User: How does a small protein grip a mostly helical surface where acidic side chains lie among methionines and aromatic rings, so that covering the oily parts risks stripping water from the charges? The target is a GGDEF domain-containing protein from Vibrionaceae, and the binder is a 69-residue minibinder.

Target sequence: HHDSLTGLVNRAAFQSQASETLSQCLKAGREVCLIYLDLDSFKFINDEYGHAAGDKTLQHVASVMQRVFGSKALLARLGGDEFAILLSSQEHMQDPEHFASSLIQLIQDPIEIRPDVFHQVTTSIGGCYAKEANCTLDELMHQADMAMYEAKRSGKNQYFFIQ

Starting binder sequence: MTVEELLARLAELVDEVDRALRAGDARRFDEAVARVYAFQMRHYRRPTTEDEKRRYLALWFRLKALQKQ

Co-folded model of the target and the binder:
């Protein structure tokens, strides 16, 4: 139930755990936020620098996610270069866009792929909110996907949230 | 625009993604995908009935499946 490369929750575990958290929060009248992110030009990194560089890039992204959100958020790698974050804590829900902005900035930090050889990646981030008790995870994932695509279409290296 | 009109238009746009994929036309495929997302962003409203939810999600799952091919 964890991704072996990054240590983040895997897709199956994310769907199970996020559905449970969503149901519990919505029944309690608490809002949640789903964040999707996708790495800009990840295929290019693998093609130009090899899979080891791609793996280091994914590990970098997971490390930044853990640093920004800590243990109170559900952090997952869904596969390839796609990641998900479910926010439900009072701390995170005060300003989810602030955390997305931190991700944008920190993911761009140079990545050492070999001694003294560095490269850089950017990310496109989509976010959305659920408050209605009948909202399902599939609906929320659909909205996050739309928001993420809008960030890519608008120039990449940015976030977009559907209110 | 009515919900039925929205869903019919979205289905037509997803059908074009499918046609572009079968034609092997990468540029046409990318443009068709972009049109689906643009339409959704412009016209999407949260579904209010279970039938609407099911129909939106079915089209989204179909789009994602086409993108994996």
């Amino acid at each position: 139930h964890h991704d072996s490369l990054t240590g983040l929750v895997n897709r199956a575990a994310f769907q199970s755990q996020a559905s449970e958290t969503l149901s519990q929060c919505l029944k309690a009248g608490r809002e949640v936020c789903l964040i999707y992110l996708d790495l800009d030009s990840f295929k290019f990194i693998n093609d130009e620098y090899g899979h080891a560089a791609g793996d280091k890039t994914l590990q970098h992204v997971a490390s930044v996610m853990q640093r920004v959100f800590g243990s109170k958020a559900l952090l997952a790698r869904l596969g390839g270069d796609e990641f998900a974050i479910l926010l439900s804590s009072q701390e995170h829900m005060q300003d989810p866009e602030h955390f997305a902005s931190s991700l944008i900035q920190l993911i761009q930090d140079p990545i050492e792929i070999r001694p003294d050889v560095f490269h850089q990646v950017t990310t496109s981030i989509g976010g959305c909110y659920a408050k209605e008790a009948n909202c399902t995870l599939d609906e929320l994932m659909h909205q996050a996907d739309m928001a993420m695509y809008e960030a890519k279409r608008s120039g990449k290296n940015q976030y977009f949230f559907i209110q | 625009m009515t919900v039925e009109e929205l869903l019919a238009r979205l289905a037509e746009l997803v059908d074009e993604v499918d046609r572009a994929l079968r034609a092997g036309d990468a540029r046409r495929f990318d443009e068709a995908v972009a049109r689906v997302y643009a339409f959704q962003m412009r016209h999407y409203r949260r579904p209010t009935t279970e039938d609407e939810k099911r129909r939106y999600l079915a089209l989204w799952f179909r789009l994602k499946a086409l993108q994996k091919q």

Expert: Such a surface calls for balancing nonpolar contact against the needs of polar groups. Here the binder faces it with its second and third helices and the loop between them. All structures and binding outcomes are computed predictions, with nothing measured.

User: The starting binder is the working design. Does lysine in place of Tyr37, in helix 2, improve binding, or is it a liability?

Expert: It's predicted to be a severe liability. The tyrosine hydrogen-bonds to the target's Asp145 and lies against that residue, Met146 and Tyr149. With lysine, the binder cannot be placed reliably on the target. A positive charge might suit Asp145, but a flexible chain probably cannot substitute for the broad ring. Tyr37 stays.

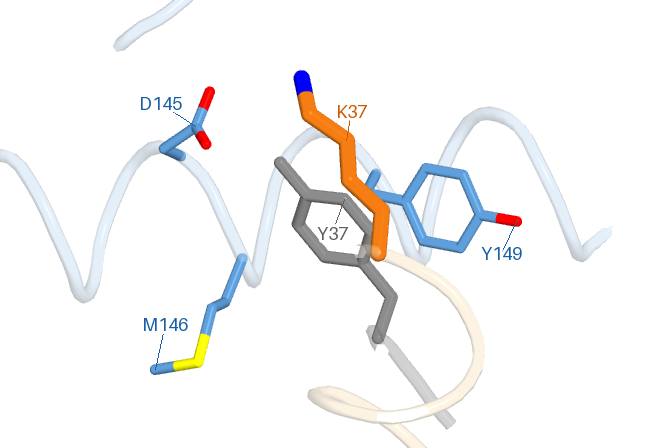
Lysine in place of Tyr37 near the target's Asp145, Met146 and Tyr149, with the old side chain gray, the new one orange and target residues blue. Each close-up shows one of several predicted models, with close polar atoms joined by dashes; a bond that most other predictions lack is treated as absent in the text.

User: Choose one label for histidine in place of Arg46, in the loop: beneficial, detrimental, or neutral.

Expert: Beneficial, in the prediction. Arginine hydrogen-bonds to the target's Asn134 and touches Cys135, whereas histidine has no lasting partner. Elsewhere, the binder's Gln40 and Tyr56 gain contact with the target's His142 as Tyr44 loses it, and binder Met41 trades the target's Glu150 and Phe160 for Ile162. The benefit may come from this resettling. His46 joins the working design.

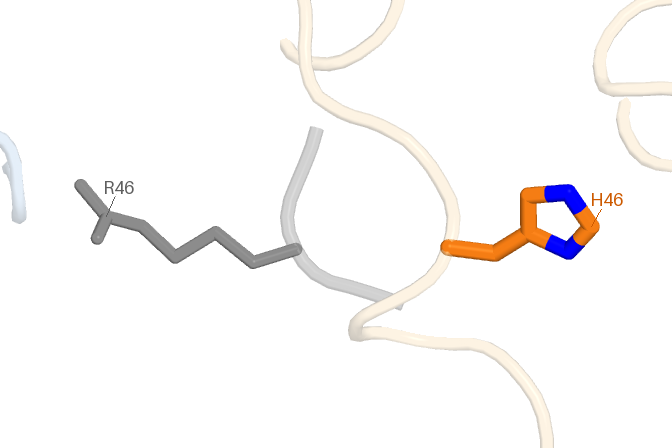
Histidine in place of Arg46, with the old binder laid onto the new pose and no target residue close enough to draw.

User: How does arginine in place of Lys64, in helix 3, change affinity for the target?

Expert: It probably leaves predicted affinity unchanged. Lysine already forms a salt bridge with the target's Asp145. Arginine's broader charged tip also reaches Glu82, but it no longer nestles against Asp145 as lysine does, so the effects may cancel. The working design keeps Lys64.

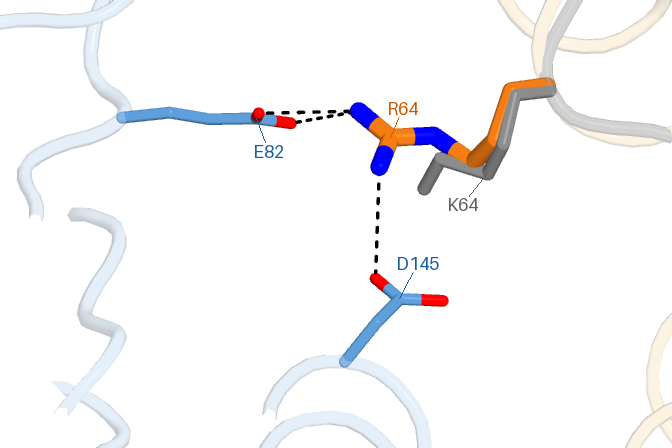
Arginine in place of Lys64, with the target's Glu82 and Asp145.

User: Take isoleucine in place of Val33, leucine in place of Ala34 and phenylalanine in place of Trp60 together. Is that variant a gain, a loss, or neutral for binding?

Expert: A large predicted loss. The bigger helix 2 side chains press against the target's Tyr149, previously only grazed, and leucine also reaches Arg153. In helix 3, phenylalanine still covers the target's Met141, His142 and Asp145 but cannot make tryptophan's hydrogen bond to Asp145. The binder's Gln40 and Leu57 also slip off His142. The missing bond is a plausible cause, though this variant cannot separate the replacements. None is kept.

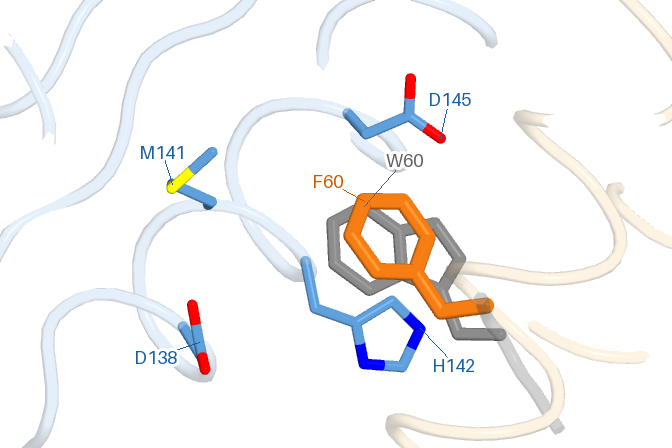
Phenylalanine in place of Trp60, with the target's Asp138, Met141, His142 and Asp145.

User: Does tryptophan in place of Tyr44, in the loop, help binding or hurt it?

Expert: It's predicted to hurt. Tryptophan keeps tyrosine's contacts with the target's Gln143 and Met146 and adds His142, while binder Met41 regains the target's Phe160. However, the binder's Gln40 and Leu57 lose touch with His142. In this setting the larger ring may disturb its neighbors' fit. Tyr44 remains.

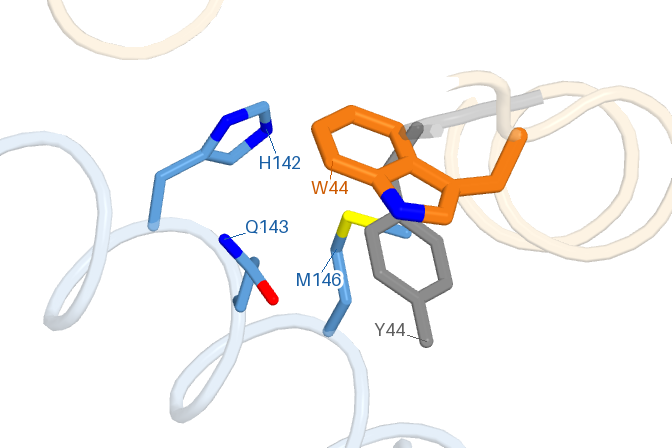
Tryptophan in place of Tyr44 beside the target's His142, Gln143 and Met146, with the old binder laid onto the new pose.

User: Is arginine in place of Lys68, near the end of helix 3, beneficial, detrimental, or neutral?

Expert: Neutral, as modeled. Lysine has no persistent contact with the target here. Arginine comes near the target's Arg11, a meeting of like charges that water may soften at the edge of the interface. The working design is unchanged.

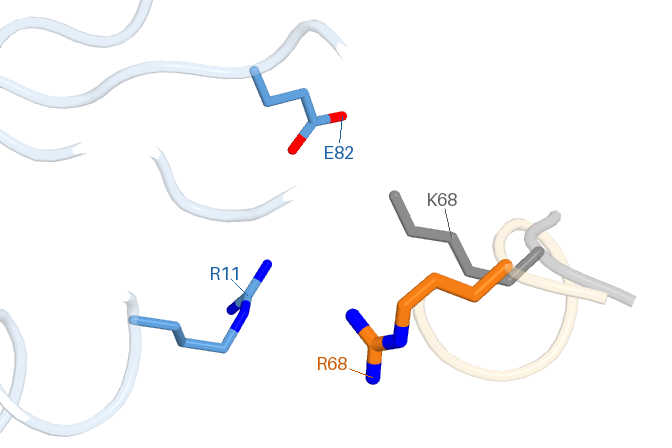
Arginine in place of Lys68, with the target's Arg11 and Glu82.

User: What does lysine in place of Phe61, in helix 3, do to affinity?

Expert: It probably raises it, according to the prediction. Phenylalanine rests against the target's Asp138, offering a carboxylate only a nonpolar ring. Lysine forms a salt bridge with it. Giving that acid a polar partner is the likely source of the improvement, and Lys61 enters the working design.

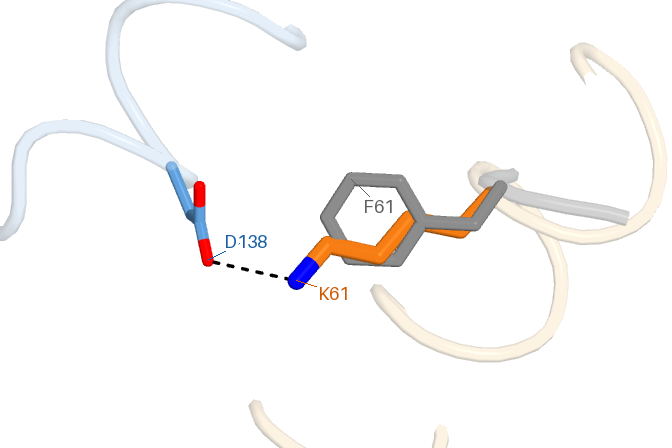
Lysine in place of Phe61, with the target's Asp138.

User: Label this variant as gain, loss, or neutral: phenylalanine in place of Tyr37, arginine in place of Met41 and histidine in place of Trp60.

Expert: A heavy loss is predicted, with no trustworthy bound arrangement. Phenylalanine lacks the hydroxyl that Tyr37 offers the target's Asp145. Arginine puts a charge where methionine meets the target's nonpolar Met146 and Ile162. Histidine is much smaller than the tryptophan that spans the target's Met141, His142 and Asp145. Any of these could contribute, and all are set aside.

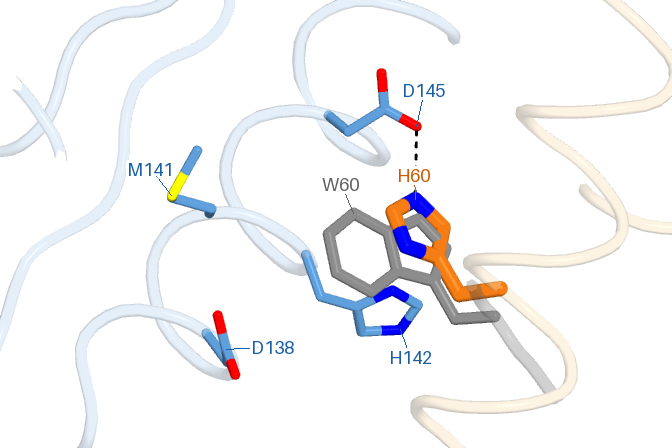
Histidine in place of Trp60, with the target's Asp138, Met141, His142 and Asp145.

User: Do methionine in place of Gln40, tryptophan in place of Tyr44 and arginine in place of Lys64 together improve binding, or are they a liability?

Expert: They improve predicted binding. Methionine, in helix 2, lies against the target's His142 and Met146 as glutamine does, but is less polar. Tryptophan touches the target's Gln143 and Met146, this time without crowding onto His142, and arginine bridges Glu82 and Asp145.

It is tempting to credit methionine, since tryptophan alone fares worse and arginine alone is neutral. But those variants precede Lys61, and methionine is never tested alone, so the credit belongs to the combination. All three join the working design.

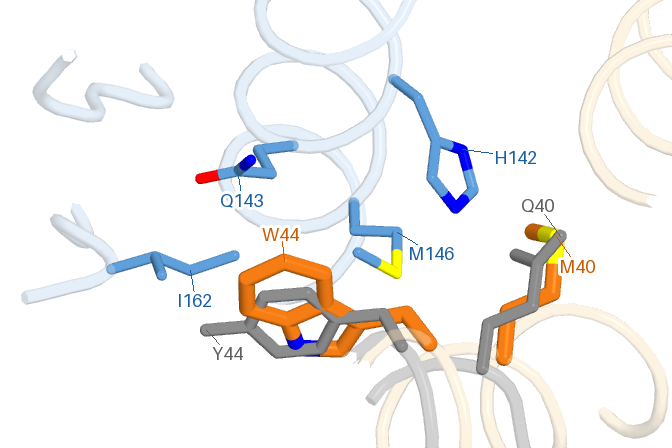
Tryptophan in place of Tyr44 and methionine in place of Gln40, with the target's His142, Gln143, Met146 and Ile162.

User: Which label fits histidine in place of Lys61: beneficial, detrimental, or neutral?

Expert: Neutral, by the prediction. The salt bridge to the target's Asp138 gives way to a hydrogen bond, with the histidine ring resting against the same residue. This suggests that a polar partner can serve without a full positive charge. Lys61 stays.

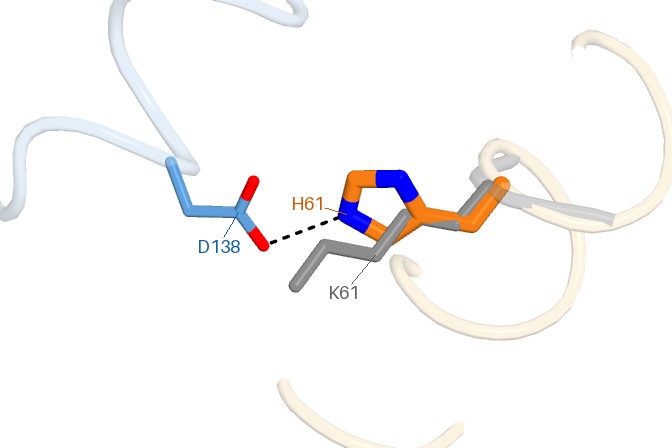
Histidine in place of Lys61, with the target's Asp138.

User: How does affinity change with tryptophan in place of Met41, phenylalanine in place of Trp60 and glycine in place of Lys61?

Expert: Predicted affinity falls sharply. The new tryptophan extends methionine's reach from the target's Met146 and Ile162 to Ala147, Glu150 and Phe160. Meanwhile, phenylalanine gives up contact with the target's Met141 and the hydrogen bond to Asp145, and glycine abandons Asp138. Those losses may outweigh the wider coverage, although the bulky tryptophan could itself be at fault. Nothing carries forward.

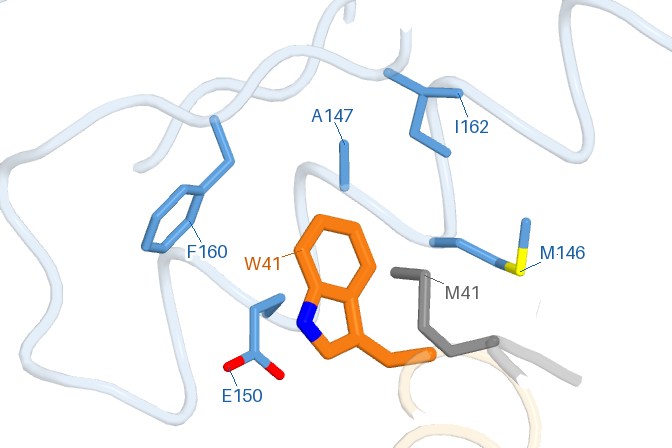
Tryptophan in place of Met41, with the target's Met146, Ala147, Glu150, Phe160 and Ile162.

User: Gain, loss, or neutral for phenylalanine in place of Tyr37, phenylalanine in place of Tyr56 and methionine in place of Lys68?

Expert: A large predicted loss, and the modeled complex becomes too uncertain to read. In the working design, Tyr37 hydrogen-bonds to the target's Asp145, and Tyr56, in helix 3, to His142. Phenylalanine can make neither bond. Methionine removes a positive charge that now lies near the target's Arg11, which would seem harmless. The missing hydroxyls are the likelier cause, though neither is tested separately. The variant is dropped.

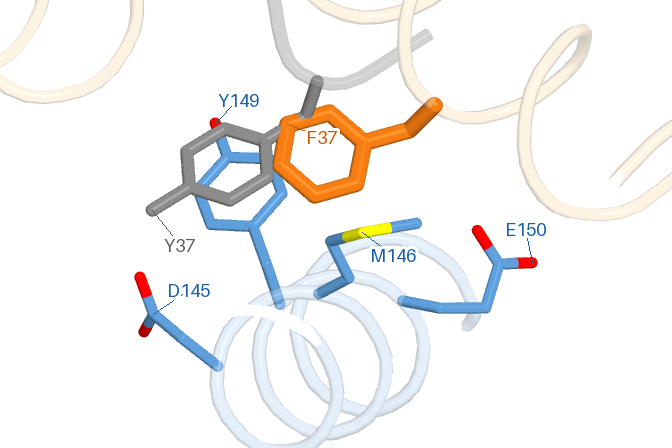
Phenylalanine in place of Tyr37, with the target's Asp145, Met146, Tyr149 and Glu150.

User: Is glycine in place of Ala34 an improvement or a liability?

Expert: Neither; it's predicted to be neutral. Both residues only skim the target's Tyr149, so alanine's methyl group apparently adds little. Glycine generally makes helices less stable, but no binding penalty shows here. Ala34 stays.

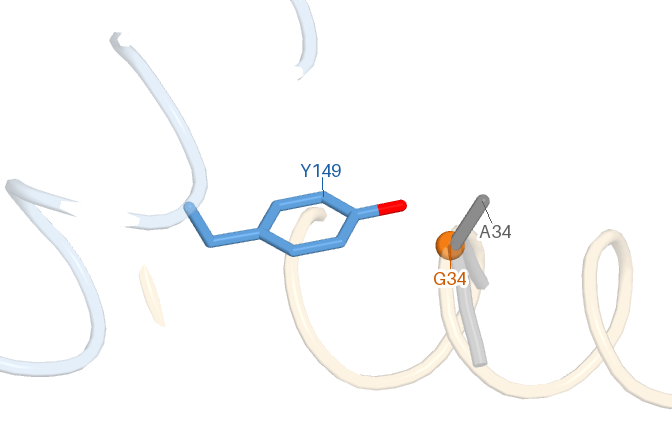
Glycine in place of Ala34, with the target's Tyr149.

User: Would you call phenylalanine in place of Trp44 beneficial, detrimental, or neutral?

Expert: Neutral in the model. The smaller ring retains contact with the target's Gln143 and Met146 and also touches Ile162. With the binder's present neighboring residues, this loop position seems to need neither tryptophan's size nor its ring nitrogen. The working design keeps Trp44.

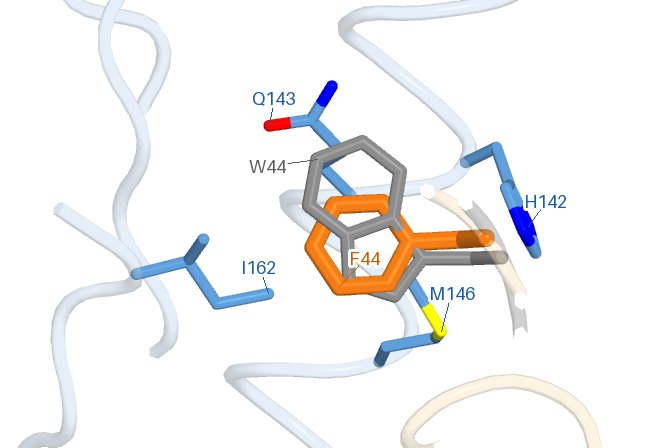
Phenylalanine in place of Trp44, with the target's His142, Gln143, Met146 and Ile162.

User: How does serine in place of Ala34 affect affinity?

Expert: Predicted affinity stays about the same. Serine brushes the target's Tyr149 as lightly as alanine does, and its hydroxyl finds no partner on the target. Small side chains appear interchangeable at this peripheral spot, so Ala34 remains.

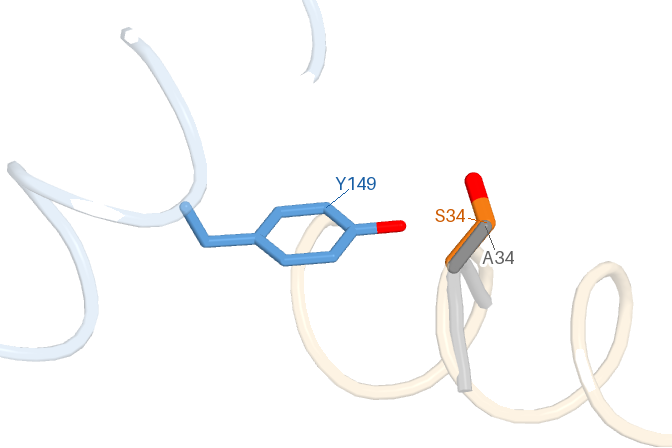
Serine in place of Ala34, with the target's Tyr149.

User: In the current working design, is arginine in place of Lys68 a gain, a loss, or neutral?

Expert: Neutral again, as computed. Either side chain holds a positive charge near the target's Arg11, so the local chemistry hardly changes. The binder's Trp44 picks up contact with the target's Ile162, without evident benefit. Lys68 stays.

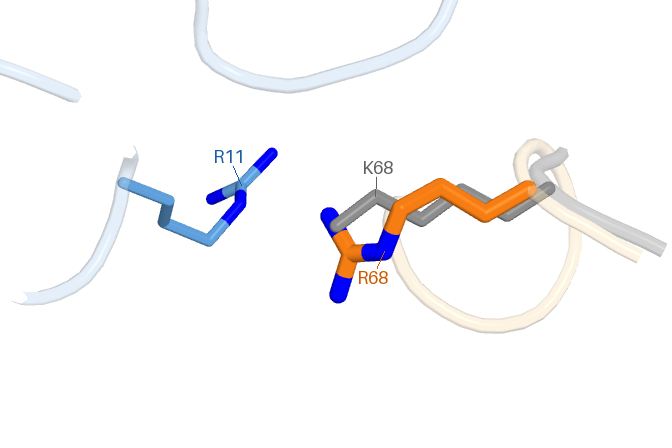
Arginine in place of Lys68, with the target's Arg11.

User: Does aspartate in place of Arg64 improve binding, or is it a liability?

Expert: It's a predicted liability. Arginine pairs with the target's Glu82 and Asp145, while the short, negative aspartate makes no sustained contact. Since lysine and arginine perform alike earlier, a positive charge within reach of this acidic patch is probably what matters. Arg64 is retained.

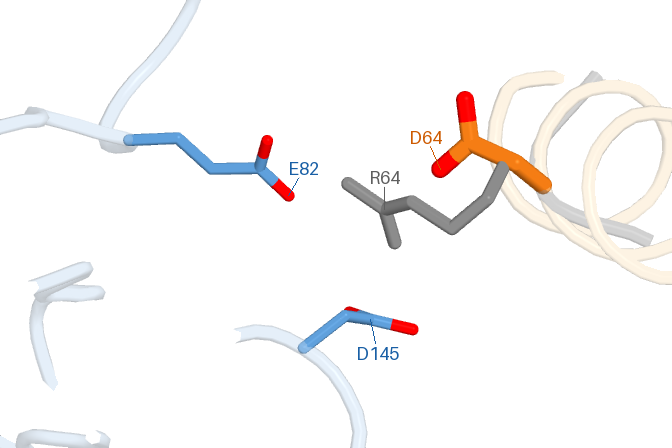
Aspartate in place of Arg64, with the target's Glu82 and Asp145.

User: Choose a label for threonine in place of Trp60: beneficial, detrimental, or neutral.

Expert: Strongly detrimental, in the prediction. Threonine touches only the target's His142, losing tryptophan's contact with Met141 and Asp145 along with the hydrogen bond. The binder's Arg64 also ends up near the target's like-charged Arg11. This lone replacement shows that the position matters, though it cannot separate the ring's bulk from its hydrogen bond. Trp60 stays.

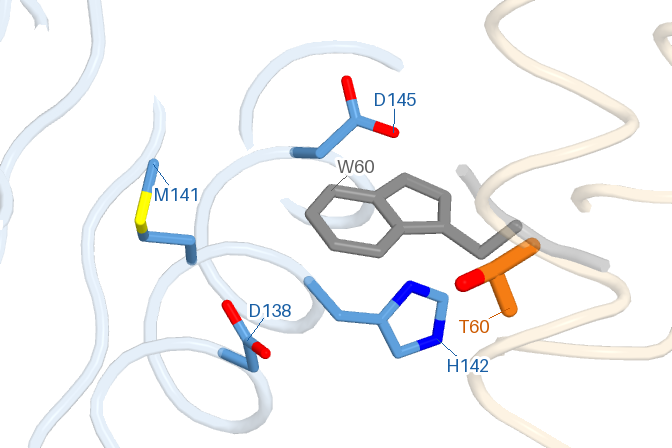
Threonine in place of Trp60, with the target's Asp138, Met141, His142 and Asp145.

User: How does arginine in place of Lys61 change affinity?

Expert: It probably leaves modeled affinity where it is. Arginine makes the same salt bridge to the target's Asp138, consistent with that acid accepting several polar partners. Lys61 is kept.

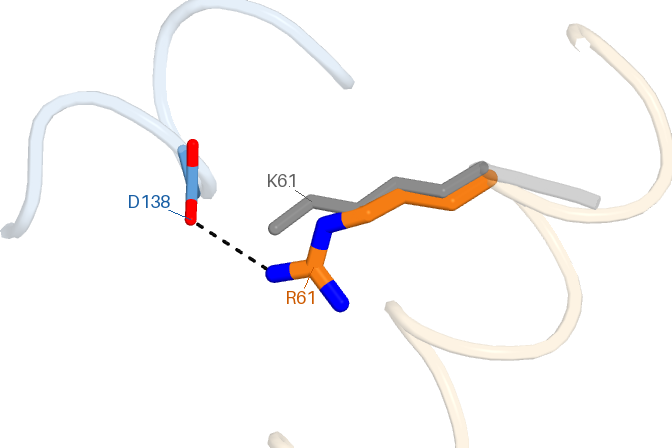
Arginine in place of Lys61, with the target's Asp138.

User: Which design is best overall, and what does this target want from a binder?

Expert: The best is the working design carrying Met40, Trp44, His46, Lys61 and Arg64. It is predicted to bind far better than the start, with a confidently modeled interface.

Final binder sequence: MTVEELLARLAELVDEVDRALRAGDARRFDEAVARVYAFMMRHWRHPTTEDEKRRYLALWKRLRALQKQ

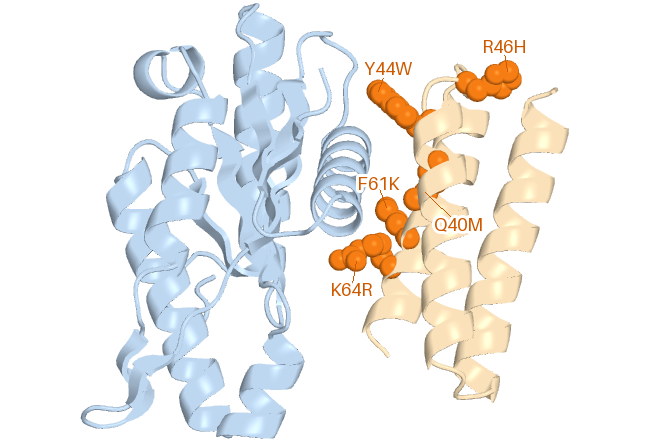
The whole final complex, with the target pale blue, the binder pale orange and side chains that differ from the start as orange spheres.

The predictions favor a core of aromatic side chains that also donate hydrogen bonds. The binder's Tyr37 and Trp60 both bond to the target's Asp145 while covering its neighbors, and every variant replacing either fares far worse. Binder Tyr56 engages the target's His142 similarly, though its individual importance is untested. Around the target's Met146, the favored arrangement is largely nonpolar: methionines at binder positions 40 and 41, with tryptophan or phenylalanine at 44.

The surrounding acids favor complementary partners. Lysine, arginine or histidine at binder position 61 suits the target's Asp138, a positive side chain at 64 suits Asp145 and Glu82, and binder Lys53 pairs with the target's Glu139. Histidine is preferred to arginine at binder position 46, apparently indirectly, while 34 accepts various small residues and 68 takes lysine or arginine.

The predictions argue against trading away the binder's Tyr37 or Trp60, facing the target's Asp138 with phenylalanine, or putting an acid at binder position 64. They also caution against adding bulk merely to touch more of the target, since a larger side chain's value can depend on its neighbors.